The target was a bacterial cupredoxin family copper-binding protein.

Target sequence: MPRTRRALAALALFAALAWLTPAAQAGDTAITIDNFSFTPARVTVPAGTHVVWTNRDDIPHTVTSDDKPRTLKSSPLDTGDQYSMTFDKPGTYAYFCSLHPHMQGTVVVQ

Starting minibinder sequence: QKSVYDLKYLYEIFKKFVKERGLSVKNEEEFEKAMEKFEDYLKEQGWKLDDEEILEDLAEYVWKKYRKENQ

Modelled complex:
Amino acid sequence: MPRTRRALAALALFAALAWLTPAAQAGDTAITIDNFSFTPARVTVPAGTHVVWTNRDDIPHTVTSDDKPRTLKSSPLDTGDQYSMTFDKPGTYAYFCSLHPHMQGTVVVQ
Amino acid sequence: QKSVYDLKYLYEIFKKFVKERGLSVKNEEEFEKAMEKFEDYLKEQGWKLDDEEILEDLAEYVWKKYRKENQ
């Protein structure tokens, strides 16, 4: 058997290891609260993702879900304050600002 | 029904309210008493304050800000 074809199998092994770079999805996903809006308004993340909201608006806001009991329920966030959550379960998590209910967002967890 | 609150604005009103009435706010118990009076004042002024979660948010925001500023 020619040795050249078996050498290509070894190179494929190295290529497979390069494709298996660690998933750094434990890193934070950022949502900005500004101008009475959540940006991005809709995010899709894998299960286990840590999501961080930062209020950059000059008015206090909340992150509040409409389920009972509420999955998302922040305290009022002043300018620069943060709220965070790790989403372990797949699902669609709709939320709003309880002080300004027209401000809406969604986290989709896959 | 739909509520648009500026808690930052309401906090400034709270500070004036406490000062003008000489209310003591040295601890959480005194804060709770001052806050009850403040909520009554806001109702008398025509604010719609019948949502418990909004009242909790107001109180929590005001206490946090007051403690920071009077640390």
């Amino acid at each position: 058997m020619p040795r050249t074809r078996r050498a290509l199998a070894a190179l494929a092994l190295f290529a497979a290891l390069a494709w298996l770079t660690p998933a750094a999805q434990a890193g934070d996903t950022a949502i900005t609260i500004d101008n009475f809006s959540f940006t991005p308004a809709r995010v899709t993340v894998p299960a286990g993702t840590h999501v961080v909201w930062t209020n950059r608006d000059d008015i206090p806001h909340t992150v509040t879900s409409d389920d009972k009991p509420r999955t998302l329920k922040s305290s009022p966030l002043d300018t620069g304050d943060q709220y965070s959550m790790t989403f372990d379960k797949p699902g669609t998590y709709a939320y709003f600002c309880s002080l300004h209910p027209h401000m809406q967002g969604t986290v989709v967890v896959q | 029904q739909k509520s648009v609150y500026d808690l930052k604005y309401l906090y400034e009103i709270f500070k004036k309210f406490v000062k003008e009435r000489g209310l003591s706010v040295k601890n959480e118990e005194e804060f709770e008493k001052a806050m009850e009076k403040f909520e009554d004042y806001l109702k008398e002024q025509g604010w719609k304050l019948d949502d418990e979660e909004i009242l909790e948010d107001l109180a929590e925001y005001v206490w946090k800000k007051y403690r920071k500023e009077n640390q």

All structures and binding outcomes described here were computed rather than measured, and would need to be confirmed by experiment.

The first variant, K65A, ranked far lower than the starting design, which remained the parent sequence. Lys65, in the binder's third helix, had formed a salt bridge with Asp78 in a target loop, and with alanine in its place the binder could not be positioned reliably. The lysine probably helped to anchor this arrangement, although the replacement removed side-chain length as well as charge.

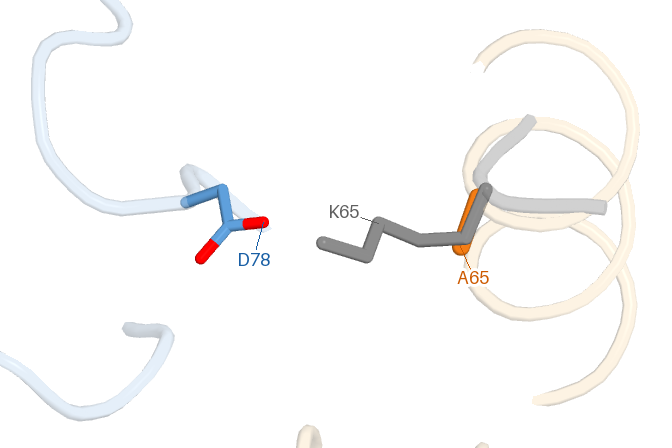
K65A beside target Asp78, with the variant laid onto the parent's pose, the old side chain in gray, the new one in orange and the target residue in blue. Dashes in these pictures mark polar contacts in a single prediction; the text goes by what most predictions agree on, which may be fewer bonds.

The replacement L7G also ranked lower than the parent sequence and was dropped. Leu7, in the binder's first helix, had rested against target Pro60, Pro76 and Leu99, whereas the glycine variant had no dependable placement. These nonpolar loop residues suit an aliphatic partner, and glycine presumably left them uncovered while also making the helix more flexible.

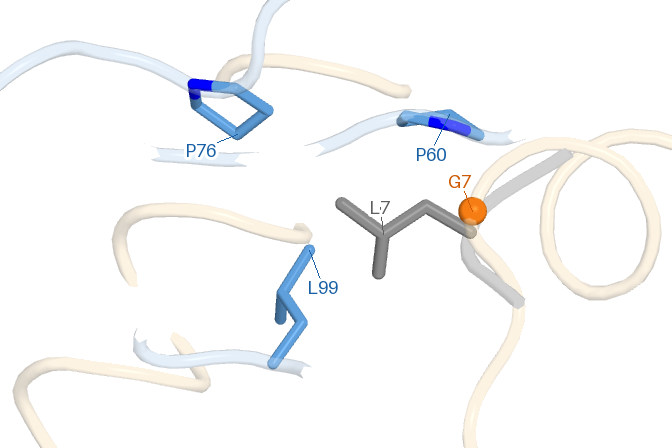
L7G, laid onto the parent's pose, with target Pro60, Pro76 and Leu99.

Combining E60F with K65L left the ranking about level, and the parent sequence was kept. In the binder's third helix, Glu60 had hydrogen-bonded to target Ser75, while Phe60 lay against target Pro60 and Pro76. Leu65 made no lasting contact in place of the salt bridge to target Asp78. The binder also moved, so that its Asp51 paired with target Arg70 and its Tyr5 lost hold of target Leu99 and His100. New contacts may have offset the lost ones, which would make Lys65 dispensable in this altered arrangement.

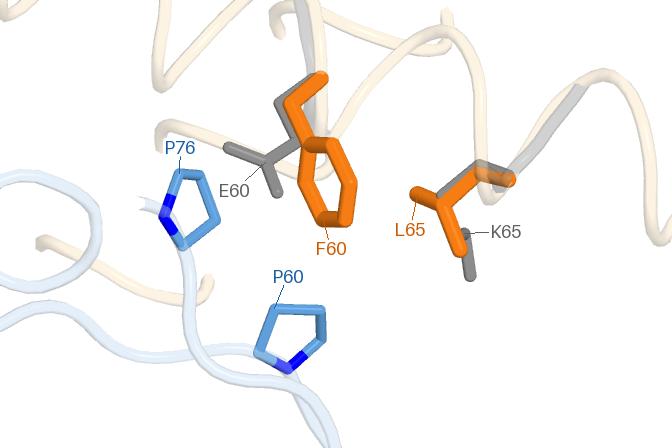
E60F and K65L with target Pro60 and Pro76, the old binder laid onto the new pose.

E60R ranked lower and was not retained. Where the binder's glutamate had made a hydrogen bond to target Ser75, arginine only grazed that residue. Its longer, positively charged side chain was perhaps poorly matched to the space beside the serine.

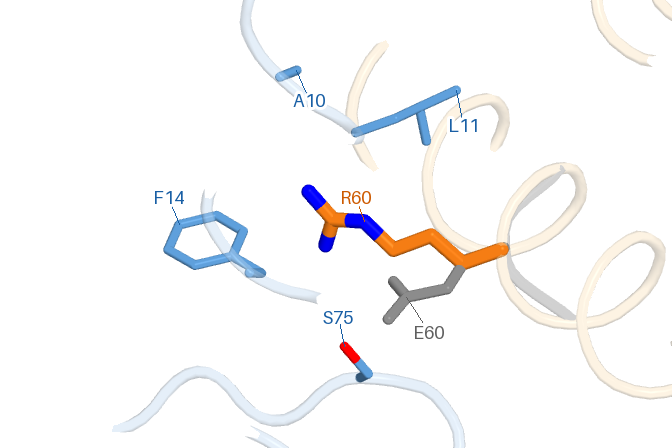
E60R with target Ala10, Leu11, Phe14 and Ser75, the old binder laid onto the new pose.

A variant carrying E32V and D57V ranked higher and became the parent sequence. Glu32, in the binder's second helix, had made no persistent contact, but Val32 lay against Thr4 and Arg5 of the target's N-terminal helix. In the binder's third helix, Asp57 had paired with target Lys73 and touched Pro76; Val57 kept the proline contact and added target Leu99.

The binder shifted as well. Its Glu56 took over the salt bridge to target Lys73 and its Lys8 gained a hydrogen bond to the backbone of target Asp58, while Val4 and Tyr5 lost their contacts with target His100 and Leu7 left target Pro76. Valine plausibly suited the nonpolar surface around target Pro76 and Leu99 better than a carboxylate, but neither replacement was tested alone, so the gain belonged to the pair.

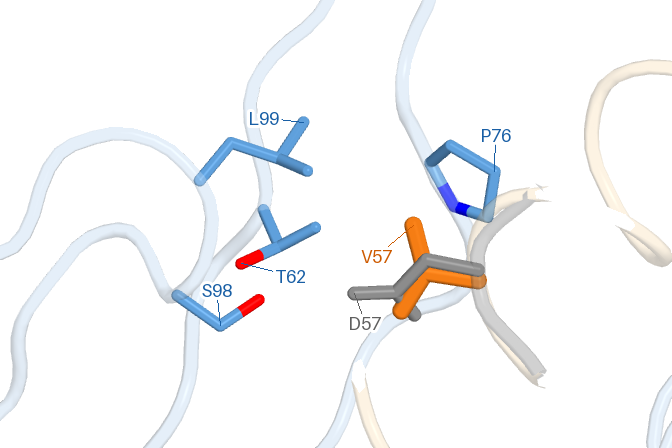
D57V with target Thr62, Pro76, Ser98 and Leu99, the old binder laid onto the new pose.

Against this new parent sequence, I54V ranked lower and was set aside. Ile54, in the binder's third helix, had packed against target Ser98, whereas valine, shorter by a methylene group, only brushed Ser98 and Leu99. The salt bridge from binder Glu56 to target Lys73 also disappeared. These losses apparently outweighed gains elsewhere, which included a salt bridge from binder Lys8 to target Asp78 and the return of the backbone hydrogen bond from binder Tyr5 to target His100.

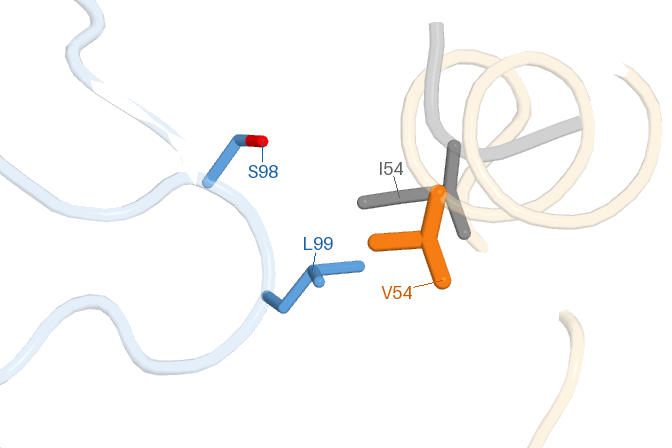
I54V beside target Ser98 and Leu99.

Together, E29F and E52I lowered the ranking, and neither was carried forward. Binder Glu29 had only skimmed target Arg5, and phenylalanine there found no stable partner. Binder Glu52 had formed salt bridges with target Arg3 and Arg6, whereas isoleucine merely leaned on Arg6 as the binder shifted. Losing an acid beside these arginines was the likelier cause, although the effects of the two replacements could not be separated.

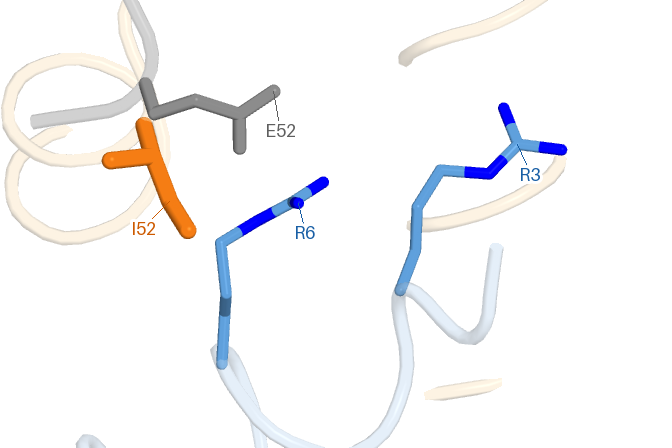
E52I beside target Arg3 and Arg6.

With E60Q, the design ranked higher, and the replacement entered the parent sequence. Binder Glu60 had by now come to lie against target Ala7, Leu11 and Pro76. Glutamine kept these contacts, touched target Ser75 and formed a hydrogen bond to the backbone of Ala7, while binder Val57 gained contact with target Thr62. Unlike a carboxylate, an amide can donate a hydrogen bond to a backbone carbonyl, and it is less costly to bury among nonpolar residues. Either property could have contributed.

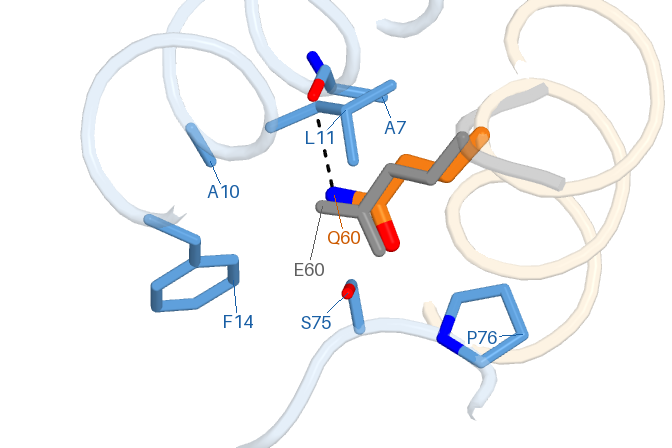
E60Q among target Ala7, Ala10, Leu11, Phe14, Ser75 and Pro76.

Y5D ranked higher in turn and was likewise adopted. Tyr5, in the loop before the binder's first helix, had rested on target Leu99, whereas Asp5 made a backbone hydrogen bond to target His100. Several contacts faded, namely binder Ile54 with target Ser98, binder Glu56 with target Arg6, and binder Gln60 with target Ser75. The smaller residue may have let the loop settle more favorably against His100, although the contacts alone did not fully explain the gain.

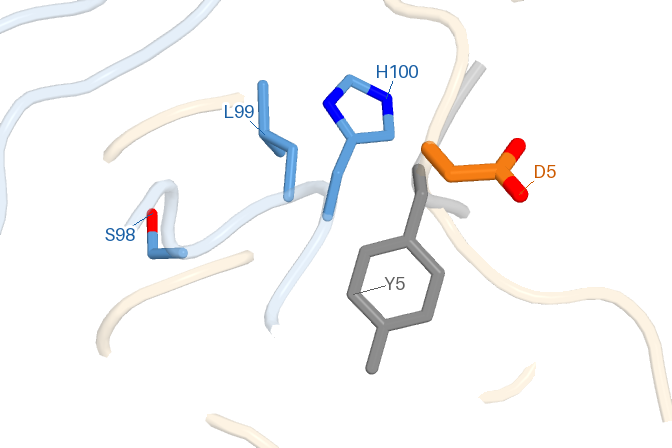
Y5D beside target Ser98, Leu99 and His100.

The I54M variant ranked far lower than the updated parent sequence and was discarded. Binder Ile54 now made only glancing contact with target Ser98 and Leu99, and methionine packed more fully against Leu99. However, binder Asp5 lost its hydrogen bond to target His100, and binder Val57 lost contact with target Thr62. The longer, flexible side chain seemed to make its own contact at the expense of its neighbors.

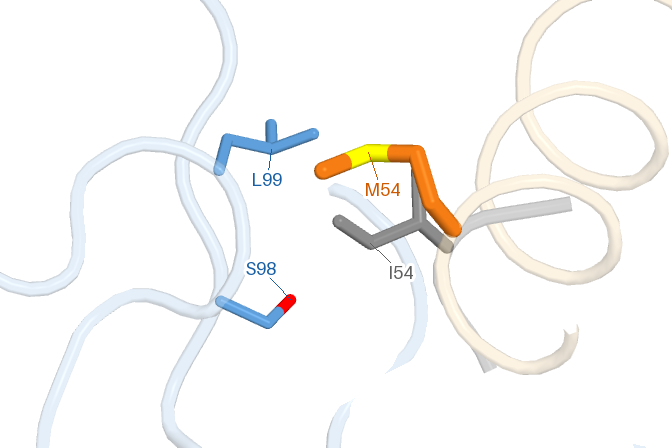
I54M beside target Ser98 and Leu99.

The charge reversal K8E ranked far lower, leaving the parent sequence unchanged. Lys8, in the binder's first helix, had hydrogen-bonded to the backbone of target Asp58 and lain against Pro60; with glutamate, no trustworthy complex emerged. Glutamate cannot donate that hydrogen bond, and it was probably also repelled by target Asp58 and Asp78.

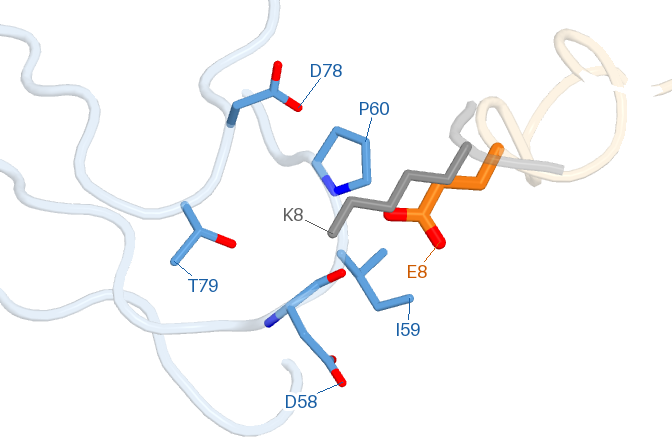
K8E with target Asp58, Ile59, Pro60, Asp78 and Thr79.

Pairing F31V with V57A sent the design far lower in the ranking, and both replacements were rejected. Phe31, in the binder's second helix, had covered target Thr4 and Leu8, while binder Val57 had sat against target Thr62, Pro76 and Leu99. The variant's position on the target was uncertain. Shrinking both side chains likely weakened the predicted packing on the target's helix and loops at once, but their individual shares were unknown.

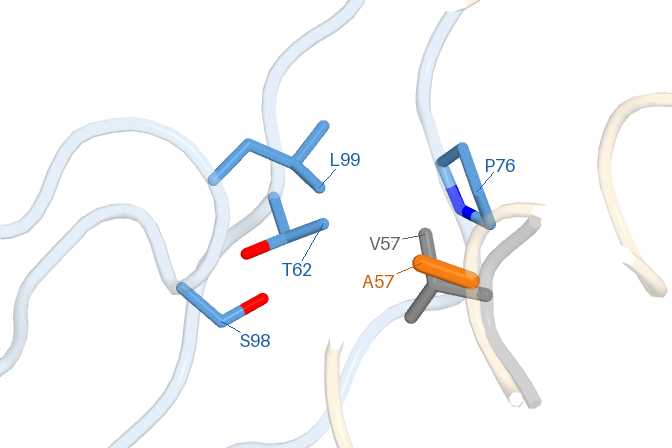
V57A with target Thr62, Pro76, Ser98 and Leu99.

I54T ranked lower, so the binder kept its isoleucine. Both residues made only marginal contact with target Ser98 and Leu99, and the contacts therefore offered no explanation. Taken with the valine and methionine variants, the result suggested that isoleucine's particular size, shape and nonpolar character mattered, possibly for supporting the surrounding binder structure.

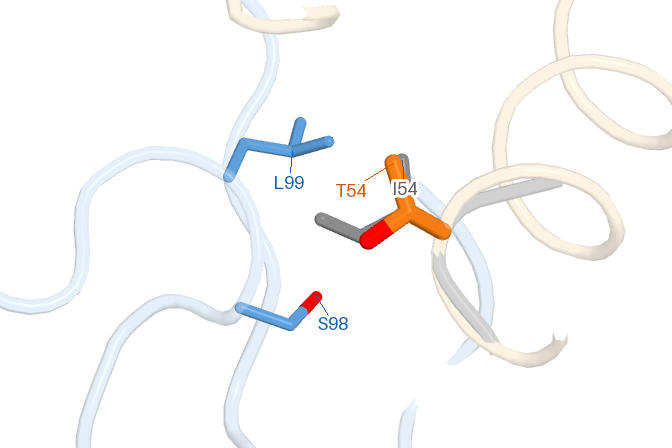
I54T beside target Ser98 and Leu99.

The replacement Q60F placed the design lower than the parent sequence and was not kept. Binder Gln60 had touched target Ala7, Leu11 and Pro76. Phenylalanine spread across target Leu11, Phe14, Ser75 and Pro76 but gave up the hydrogen bond to the Ala7 backbone. Elsewhere, binder Leu7 and Lys8 gained contacts with target Pro76 and Asp78, respectively, while binder Glu52 lost its salt bridge to target Arg3 and binder Lys64 its hydrogen bond to the target Pro76 backbone. The added nonpolar contact apparently did not compensate for these polar interactions.

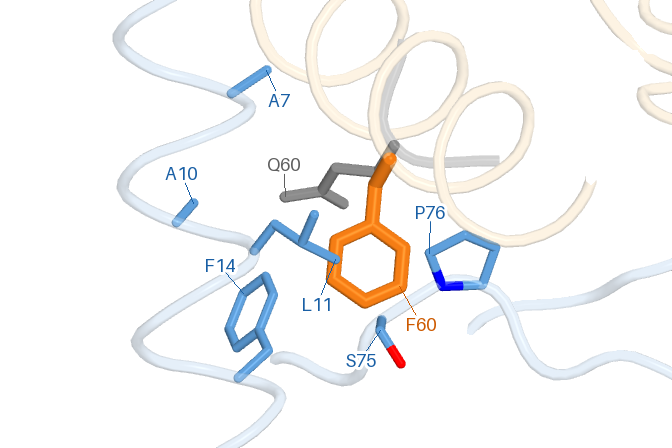
Q60F among target Ala7, Ala10, Leu11, Phe14, Ser75 and Pro76.

M35F ranked far lower, and the parent sequence stood. At this position in the binder's second helix, both methionine and phenylalanine touched target Thr4, but in the variant the neighboring binder Phe31 no longer did. A rigid ring one helical turn away may have crowded Phe31, although so modest a change in contacts did not account for the size of the drop.

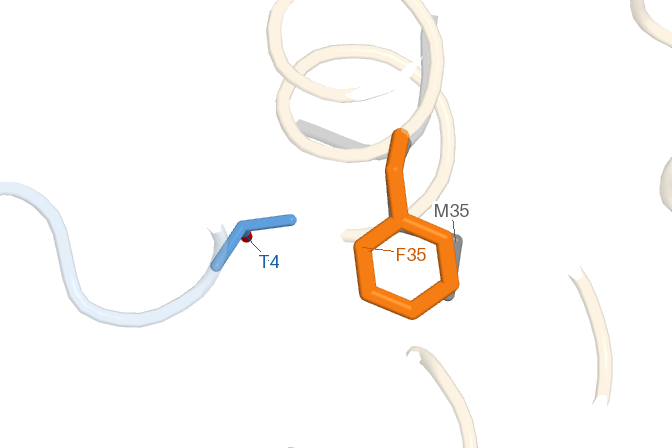
M35F beside target Thr4.

The E39D variant ranked about even with the parent sequence and was not adopted. Binder Glu39, in the second helix, had formed a salt bridge with target Arg3; aspartate preserved it and added a hydrogen bond to target Thr4. Nearby packing was redistributed: binder Glu28 and Phe31 reached target Leu11, but Glu28 left target Leu8, and binder Phe31 and Val32 left Thr4. The gains and losses appeared to cancel, with either acid able to partner the arginine.

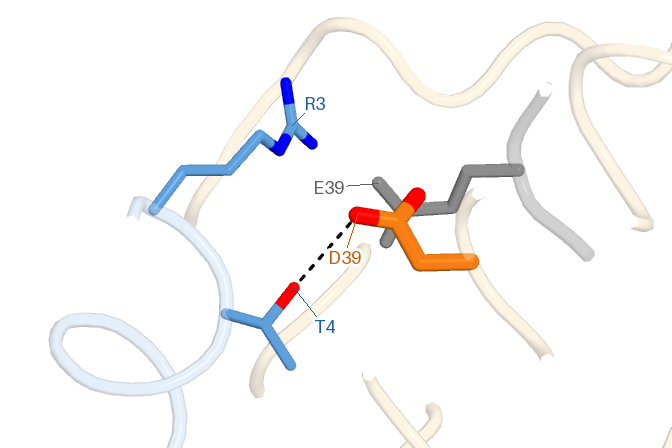
E39D beside target Arg3 and Thr4.

The best design overall carried Y5D, E32V, D57V and E60Q. It ranked far higher than the starting design, and its interface was predicted with confidence.

Final sequence: QKSVDDLKYLYEIFKKFVKERGLSVKNEEEFVKAMEKFEDYLKEQGWKLDDEEILEVLAQYVWKKYRKENQ

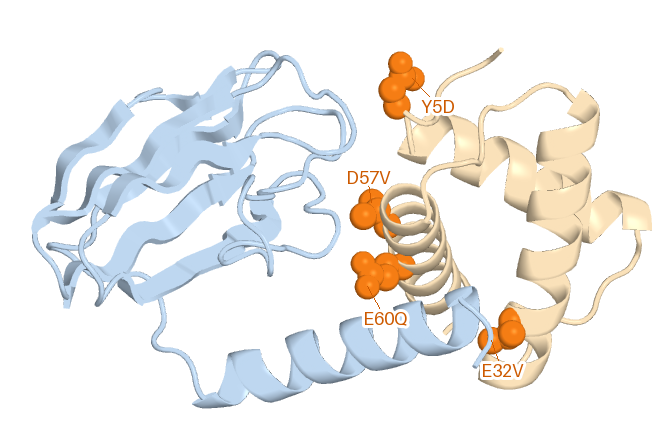
The whole final complex, with the target in pale blue, the binder in pale orange and the side chains that differ from the start as orange spheres.

Overall, the predictions favored a binder that engaged both the target's loops and its N-terminal helix. On the loop surface formed by target Pro60, Thr62, Pro76 and Leu99, they favored aliphatic side chains at binder Leu7 and Val57, with isoleucine nearby at position 54. Binder Tyr61, which was never varied, lay against the same prolines and hydrogen-bonded to target Asp78. Along the target's helix, binder Phe31, Val32 and Met35 supplied nonpolar packing around Thr4, Arg5 and Leu8. Between the two surfaces, binder position 60 did best with glutamine, a neutral side chain able to hydrogen-bond to the target Ala7 backbone.

Around this packing, the predictions favored complementary polar groups. Binder Lys8, Lys64 and Lys65 faced the acidic region of target Asp58, Asp81 and Asp78, and acids at binder positions 39, 52, 53 and 56 faced target Arg3, Arg6, Arg70 and Lys73, although not all of these pairings were tested. Aspartate was preferred to tyrosine at binder position 5, where the backbone met target His100. The predictions argued against reversing the charge of binder Lys8, removing salt bridges without compensation, trimming the nonpolar anchors, or placing longer or bulkier side chains at binder positions 35, 54 and 60, even where these made new contacts of their own.